# Side-chain swaps in a minibinder against an actinomycete cupin

The target was a cupin from Actinomycetes.

Target sequence: MNVQKITTADGSWTAVGDRRIYVNDLIDAASWPDAKMTVGFARLDKGESMDISFPYDEVLIVTKGSYTVRTVGGETLTAGPGEAIYLPGGTSNASWAEEDTEMVYVANPPEVYAEHVAASAGA

Starting binder: SKEAYIRDVIRIIEKLTRELIEAIKGLIAAKGNSKKEKDYKQQIQGLIKLIQYAIIALTRALNQ

Co-folded model of the target and the binder:
């Protein structure tokens, strides 16, 4: 794979279950078997929430709005534009968007990401 | 168990394939409606991606 630029106009947006949360994977294990990370965009409508427990590491970089995470230890972290949240693999968190929110995400390893997403789609 | 997991992934692939077929039928029926055509094409692209992910999961399980 050569150097890539990715934008929110590329790819296709997929809803996460019945929520108004949308993801768009642009770099992933399917398009490049040797990729070292998954990279994509997320959009969350105001008021959406999701419990997150990922078996992969993820960095979420907020580009619009705000994204809040409550850790299992009770700490609440809110990221605005230009800020990032690191989610270590195996942690369990609540998350929500108090505004319409857009983020970039980077996840590692890409095959673990793909496995998790496929399993979630079958539920 | 490894066998149970493989069966589950196969069921996921079967479910997603049925959904893909229905989305393709939807696209064909939407001929002339550009908004519906765009929506179905996006849905189809997403389903193809999910099937690709499920195949990756199956391949990893078979190689363990």

All structures and outcomes here were predicted, and none was checked by experiment.

## L50E + Y53Q

The first step, L50E + Y53Q, was far inferior to the starting binder by the score. On the binder's second helix, L50 had rested against target A121, while Y53 had hydrogen-bonded to target D25 and D28 and packed against D28, A30, Y113, A114 and V117. The variant could not be placed reliably, plausibly because glutamine lacked the ring's broad surface and glutamate brought charge to a nonpolar spot.

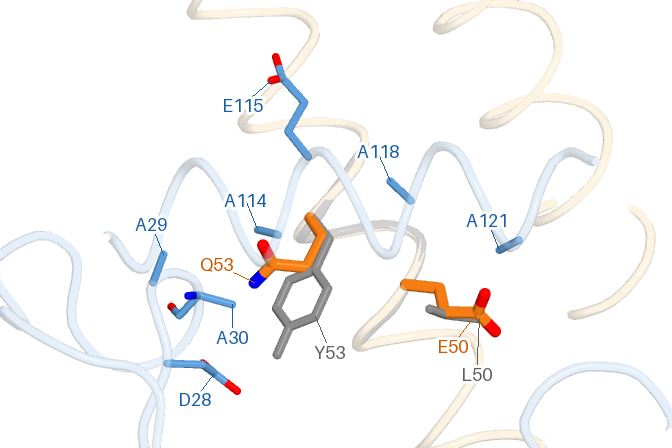
Y53Q and L50E overlaid on the earlier pose near target D28, A114 and A121, with old side chains gray, new ones orange and target residues blue. The close-ups each come from a single predicted structure, whose polar contacts are dashed; the text counts only contacts that most of the models share.

## Y53W + A57L + R60Y

The calculation strongly disfavored Y53W + A57L + R60Y. The binder adopted a different pose, in which W53 and L57 had no stable partners and Y60 lay against target I6, far along the sequence from its old partner, E111. Tryptophan's greater bulk and missing hydroxyl may have kept it from substituting for tyrosine.

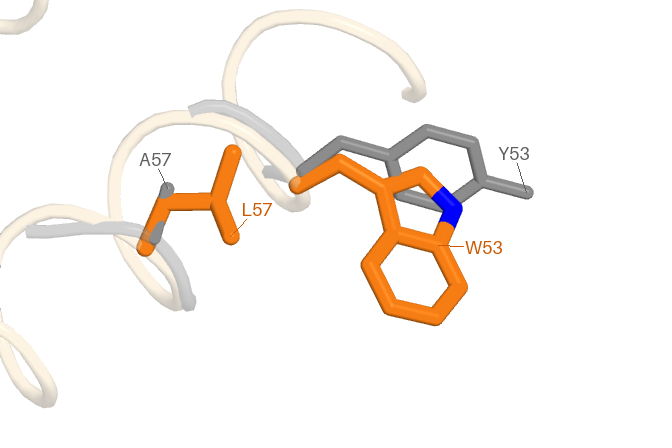
Y53W and A57L, with the old binder overlaid on the new pose and no target residue near enough to draw.

## L16H + A54V + R60A

L16H + A54V + R60A proved far inferior by the score, yielding no dependable pose. Binder L16, on the first helix, and A54 had only grazed target A121 and A118, respectively. Alanine could not match R60's reach toward target E111, and the other swaps may have added unwelcome polarity or bulk.

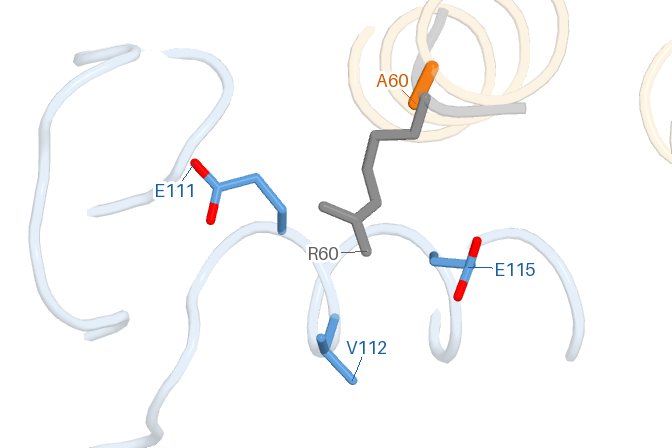
R60A overlaid on the earlier pose beside target E111, V112 and E115.

## Q45K + I56F

Q45K + I56F was favored by the calculation and became the baseline. Binder K45 lay against target S12, as glutamine had. F56 kept isoleucine's contacts with target A29 and A30 and added E111 and A114, suggesting that a broad ring could span loop and helix. Binder I12 and L16 also gained packing, although K49 and Y53 each lost a hydrogen bond.

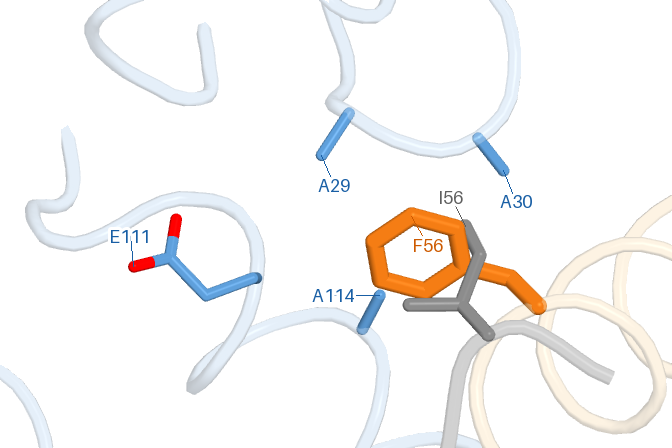
I56F among target A29, A30, E111 and A114.

## G46N + L50P + Q52R

By the score, G46N + L50P + Q52R was superior, and it replaced the baseline. Binder N46 hydrogen-bonded to the backbone of target A15, beyond glycine's reach. P50 settled against target A121, which leucine had by then only brushed. R52 kept glutamine's hydrogen bond to target S31 and added a salt bridge with D28. Any of these could have contributed, including the proline, a residue that usually strains a helix.

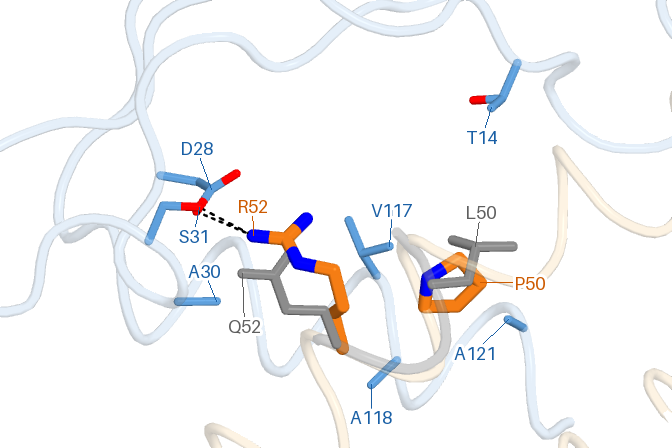
Q52R and L50P near target D28, S31 and A121.

## L16F + R52Y

The calculation heavily disfavored L16F + R52Y, and no trustworthy pose emerged. Tyrosine lacked the positive charge that had paired binder R52 with target D28. Phenylalanine may also have been too bulky where L16 had met target A121.

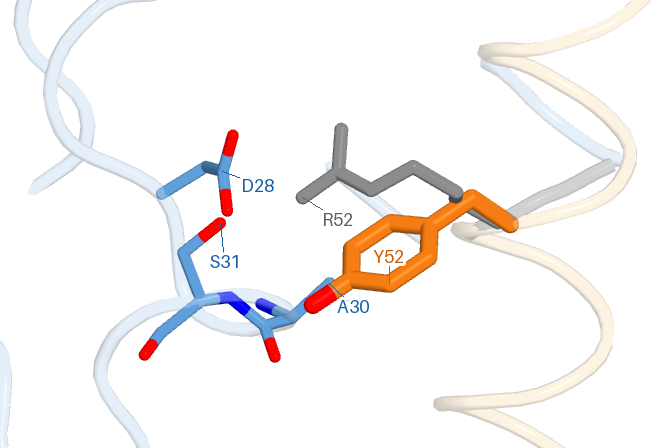
R52Y overlaid on the earlier pose beside target D28, A30 and S31.

## I12V + K15E + N46S

I12V + K15E + N46S was inferior to the baseline by the score. Binder I12 had packed against target A119 and G122, whereas V12 merely skimmed A118. E15 largely gave up lysine's contact with target G122, and S46 lost the hydrogen bond to target A15. All three replacements were shorter, so lost reach was a likely cause.

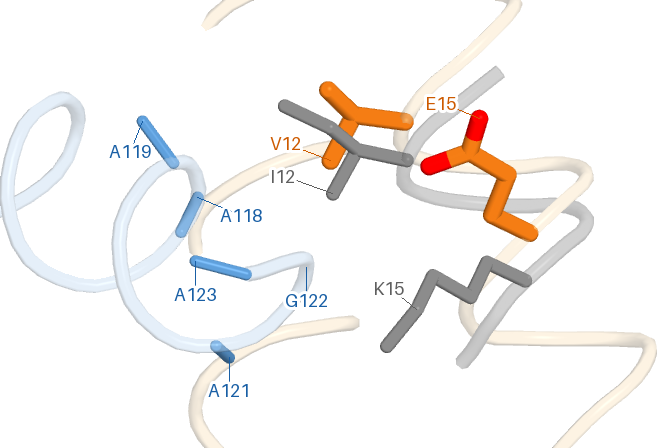
I12V and K15E near target A118, A119 and G122.

## K15E + P50A + F56L

With K15E + P50A + F56L, the design was strongly disfavored by the calculation. Binder E15 and A50 scarcely reached the target's final helix, and I12 lost its packing there. Of phenylalanine's target partners, L56 retained only A29. New contacts from binder Q42, K49 and R52 apparently did not make up for the thinner packing.

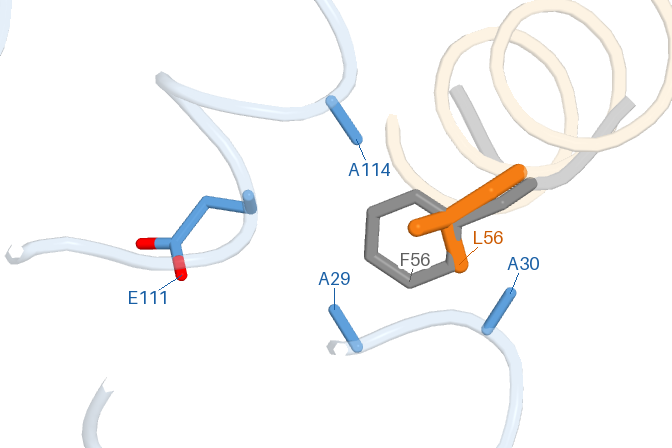
F56L beside target A29, A30, E111 and A114.

## R52L + F56V + R60E

The score placed R52L + F56V + R60E far below the baseline, and its pose was uncertain. Leucine could not reproduce R52's polar bonds to target D28 and S31, and valine offered less surface than F56. Glutamate at binder position 60 would have faced target E111, probably repelling it.

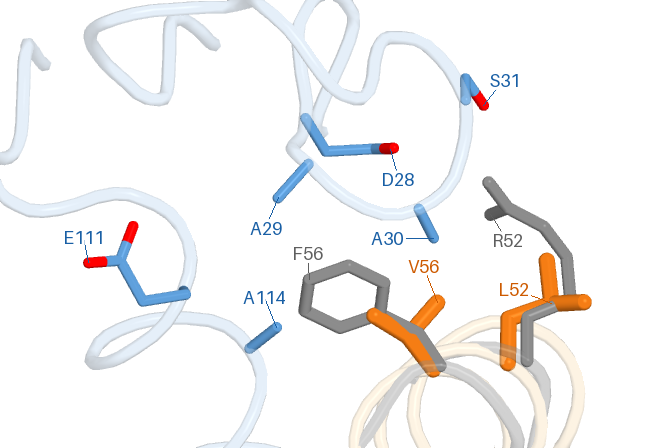
F56V and R52L overlaid on the earlier pose near target D28, A30, S31 and E111.

## Y5M + K49I + F56I

Y5M + K49I + F56I was markedly inferior by the score, with no reliable placement. The swaps removed the hydroxyl that binder Y5 had offered target E115, the charge behind K49's salt bridge with target D25, and the ring at position 56. Isoleucine had served there in the starting binder, so the lost polar bonds may have mattered considerably.

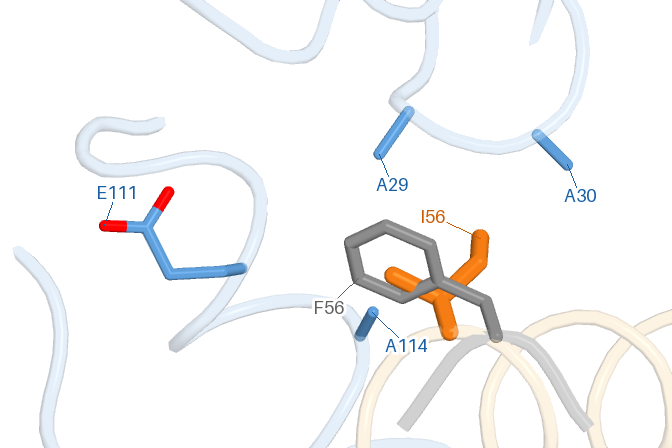
F56I near target A29, A30, E111 and A114.

## A29E + A57L

The calculation was essentially indifferent to A29E + A57L, and the baseline stayed. Binder position 29 had no lasting target contact before or after. L57 reached target A114 and E115, but neighboring F56 lost E111 and A114, and I12 lost A119. The gains and losses may have canceled.

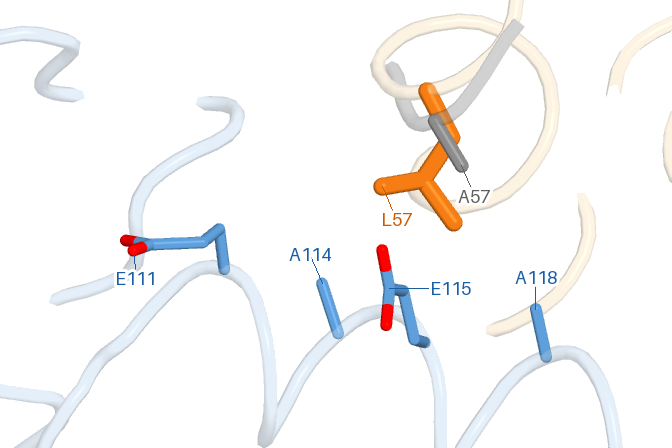
A57L beside target E111, A114, E115 and A118.

## N46G + R52Q + F56L

N46G + R52Q + F56L was disfavored by the calculation. Binder G46 made a backbone hydrogen bond to target T14 in place of asparagine's bond to A15. Q52 only brushed target A30, and L56 again held just A29. Binder K49 shifted its salt bridge from target D25 to D28, seemingly an incomplete substitute for having both aspartates paired.

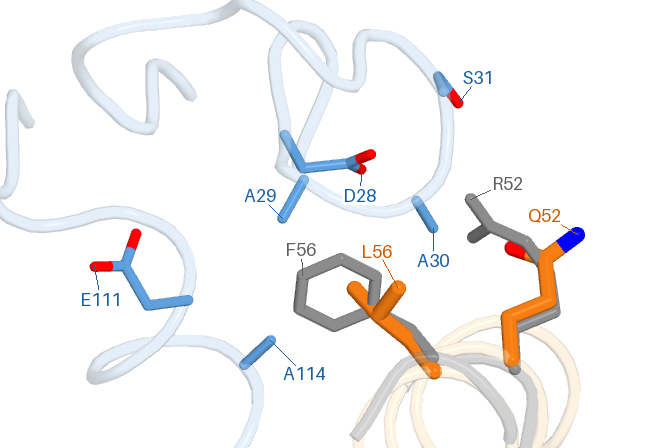
F56L and R52Q near target D28, A29, A30 and S31.

## Y5H + P50A + Y53H

Y5H + P50A + Y53H came out far inferior by the score and had no credible pose. Histidine kept a ring at binder positions 5 and 53, but was perhaps too short to reproduce tyrosine's hydrogen bonds to target E115, D25 and D28. A50 also offered target A121 less surface than proline.

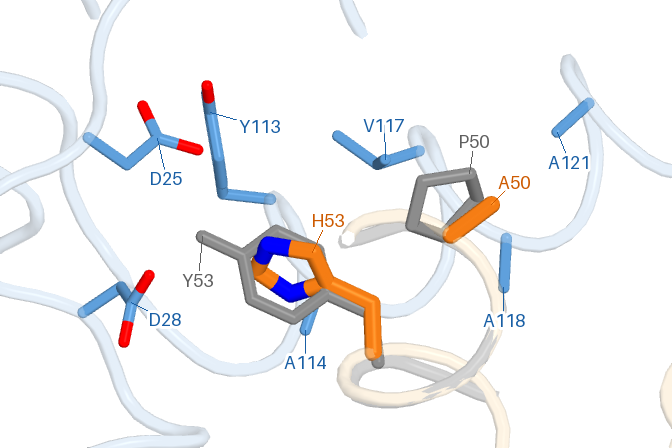
Y53H and P50A near target D25, D28, V117 and A121.

## Y5S + N46L + Y53T

The calculation weighed heavily against Y5S + N46L + Y53T, leaving the pose unresolved. Serine and threonine retained hydroxyls but held them much nearer the binder's backbone, probably beyond reach of the target's acidic groups. Leucine's side chain could not replace N46's hydrogen bond to target A15.

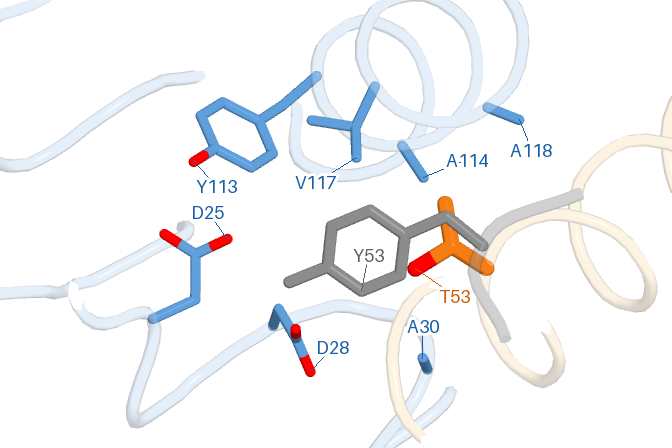
Y53T near target D25, D28, Y113 and V117.

## A23V + A57L + T59I

A23V + A57L + T59I was superior by the score and was adopted as the baseline. Binder L57 again packed against target A114 and E115 as F56 withdrew from E111 and A114, while N46 and K49 gained contacts with target T14. Positions 23 and 59 had no persistent target partners before or after. Because A57L had brought no gain alongside A29E, its packing did not fully explain the result; the other swaps may have acted through the binder's fold.

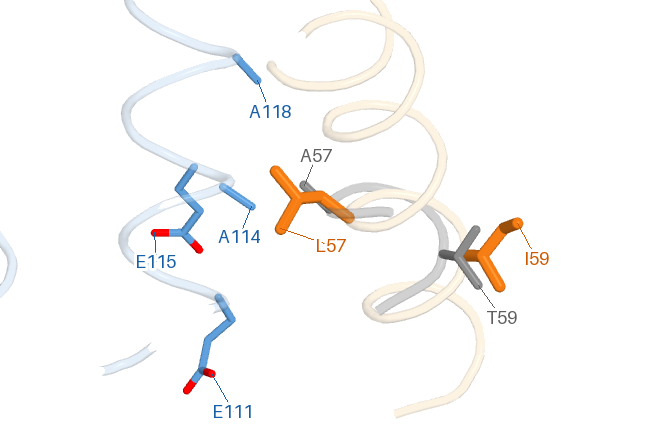
A57L and T59I, with target E111, A114, E115 and A118.

## A54E + L57V + R60Q

A54E + L57V + R60Q was sharply disfavored by the calculation, and no convincing pose remained. Glutamate introduced bulk and charge where binder A54 had grazed target A118, possibly crowding that helix. Valine shortened the side chain facing target A114 and E115, and glutamine removed the positive charge beside E111.

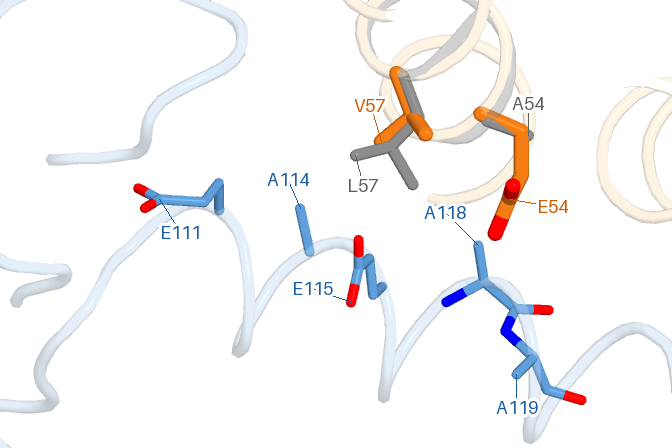
L57V and A54E overlaid on the earlier pose near target A114, E115 and A118.

## N46T + A54T + L57N

By the score, N46T + A54T + L57N was greatly inferior. The pose shifted, and none of the new residues held a consistent target contact. The binder lost N46's contacts with target T14 and A15 and L57's with A114 and E115. Polar groups at positions 54 and 57 may have suited the alanine-rich target helix poorly.

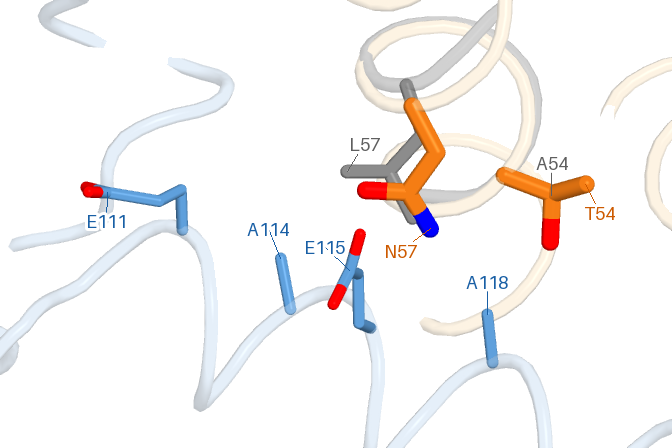
L57N and A54T near target A114, E115 and A118.

## I12S + L16I + F56K

The calculation strongly disfavored I12S + L16I + F56K, which could not be positioned with confidence. Serine removed most of the nonpolar surface that binder I12 had presented to target A118 and G122, and isoleucine altered the shape facing A121. Lysine replaced the ring against target A29 and A30, which offered its charge no partner.

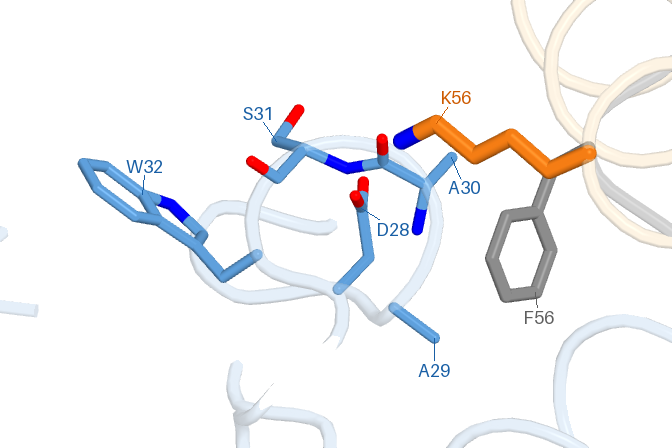
F56K overlaid on the earlier pose near target A29, A30 and W32.

## The resulting design

The best design carried A23V + Q45K + G46N + L50P + Q52R + I56F + A57L + T59I. It was far superior to the starting binder by the score, and its interface was predicted with confidence.

Final binder: SKEAYIRDVIRIIEKLTRELIEVIKGLIAAKGNSKKEKDYKQQIKNLIKPIRYAIFLLIRALNQ

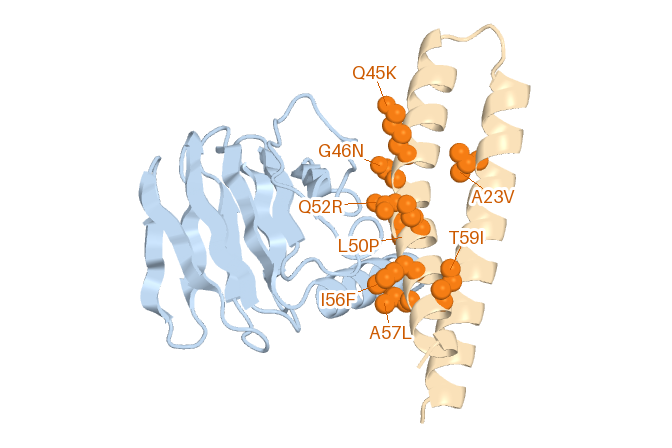
The whole final complex, with the target pale blue, the binder pale orange and side chains changed from the start as orange spheres.

## What the target wanted from a binder

The predictions favored tyrosine at binder position 53, where it hydrogen-bonded to target D25 and D28 while packing against A30, Y113, A114 and V117. Every variant lacking it was far inferior, although swaps always came in groups and no residue's contribution was isolated.

Around this center, the favored designs met the target's acidic residues with long basic or hydrogen-bonding side chains: K49 at D25, R52 at D28, R60 at E111 and Y5 at E115. The target's early loop was held by amides, with binder Q42 and N46 bonding to the backbone of W13 and A15.

The target's small residues were best covered by nonpolar side chains. Binder F56 lay over target A29 and A30, L57 over A114, and I12, L16 and P50 along the stretch from A118 to G122, with K15 at its end. Alanine remained the preferred residue at binder position 54.

The predictions argued against shortening these side chains, removing their positive charges, placing glutamate at binder position 15 or 60, and introducing polar groups against the target's alanine-rich surfaces.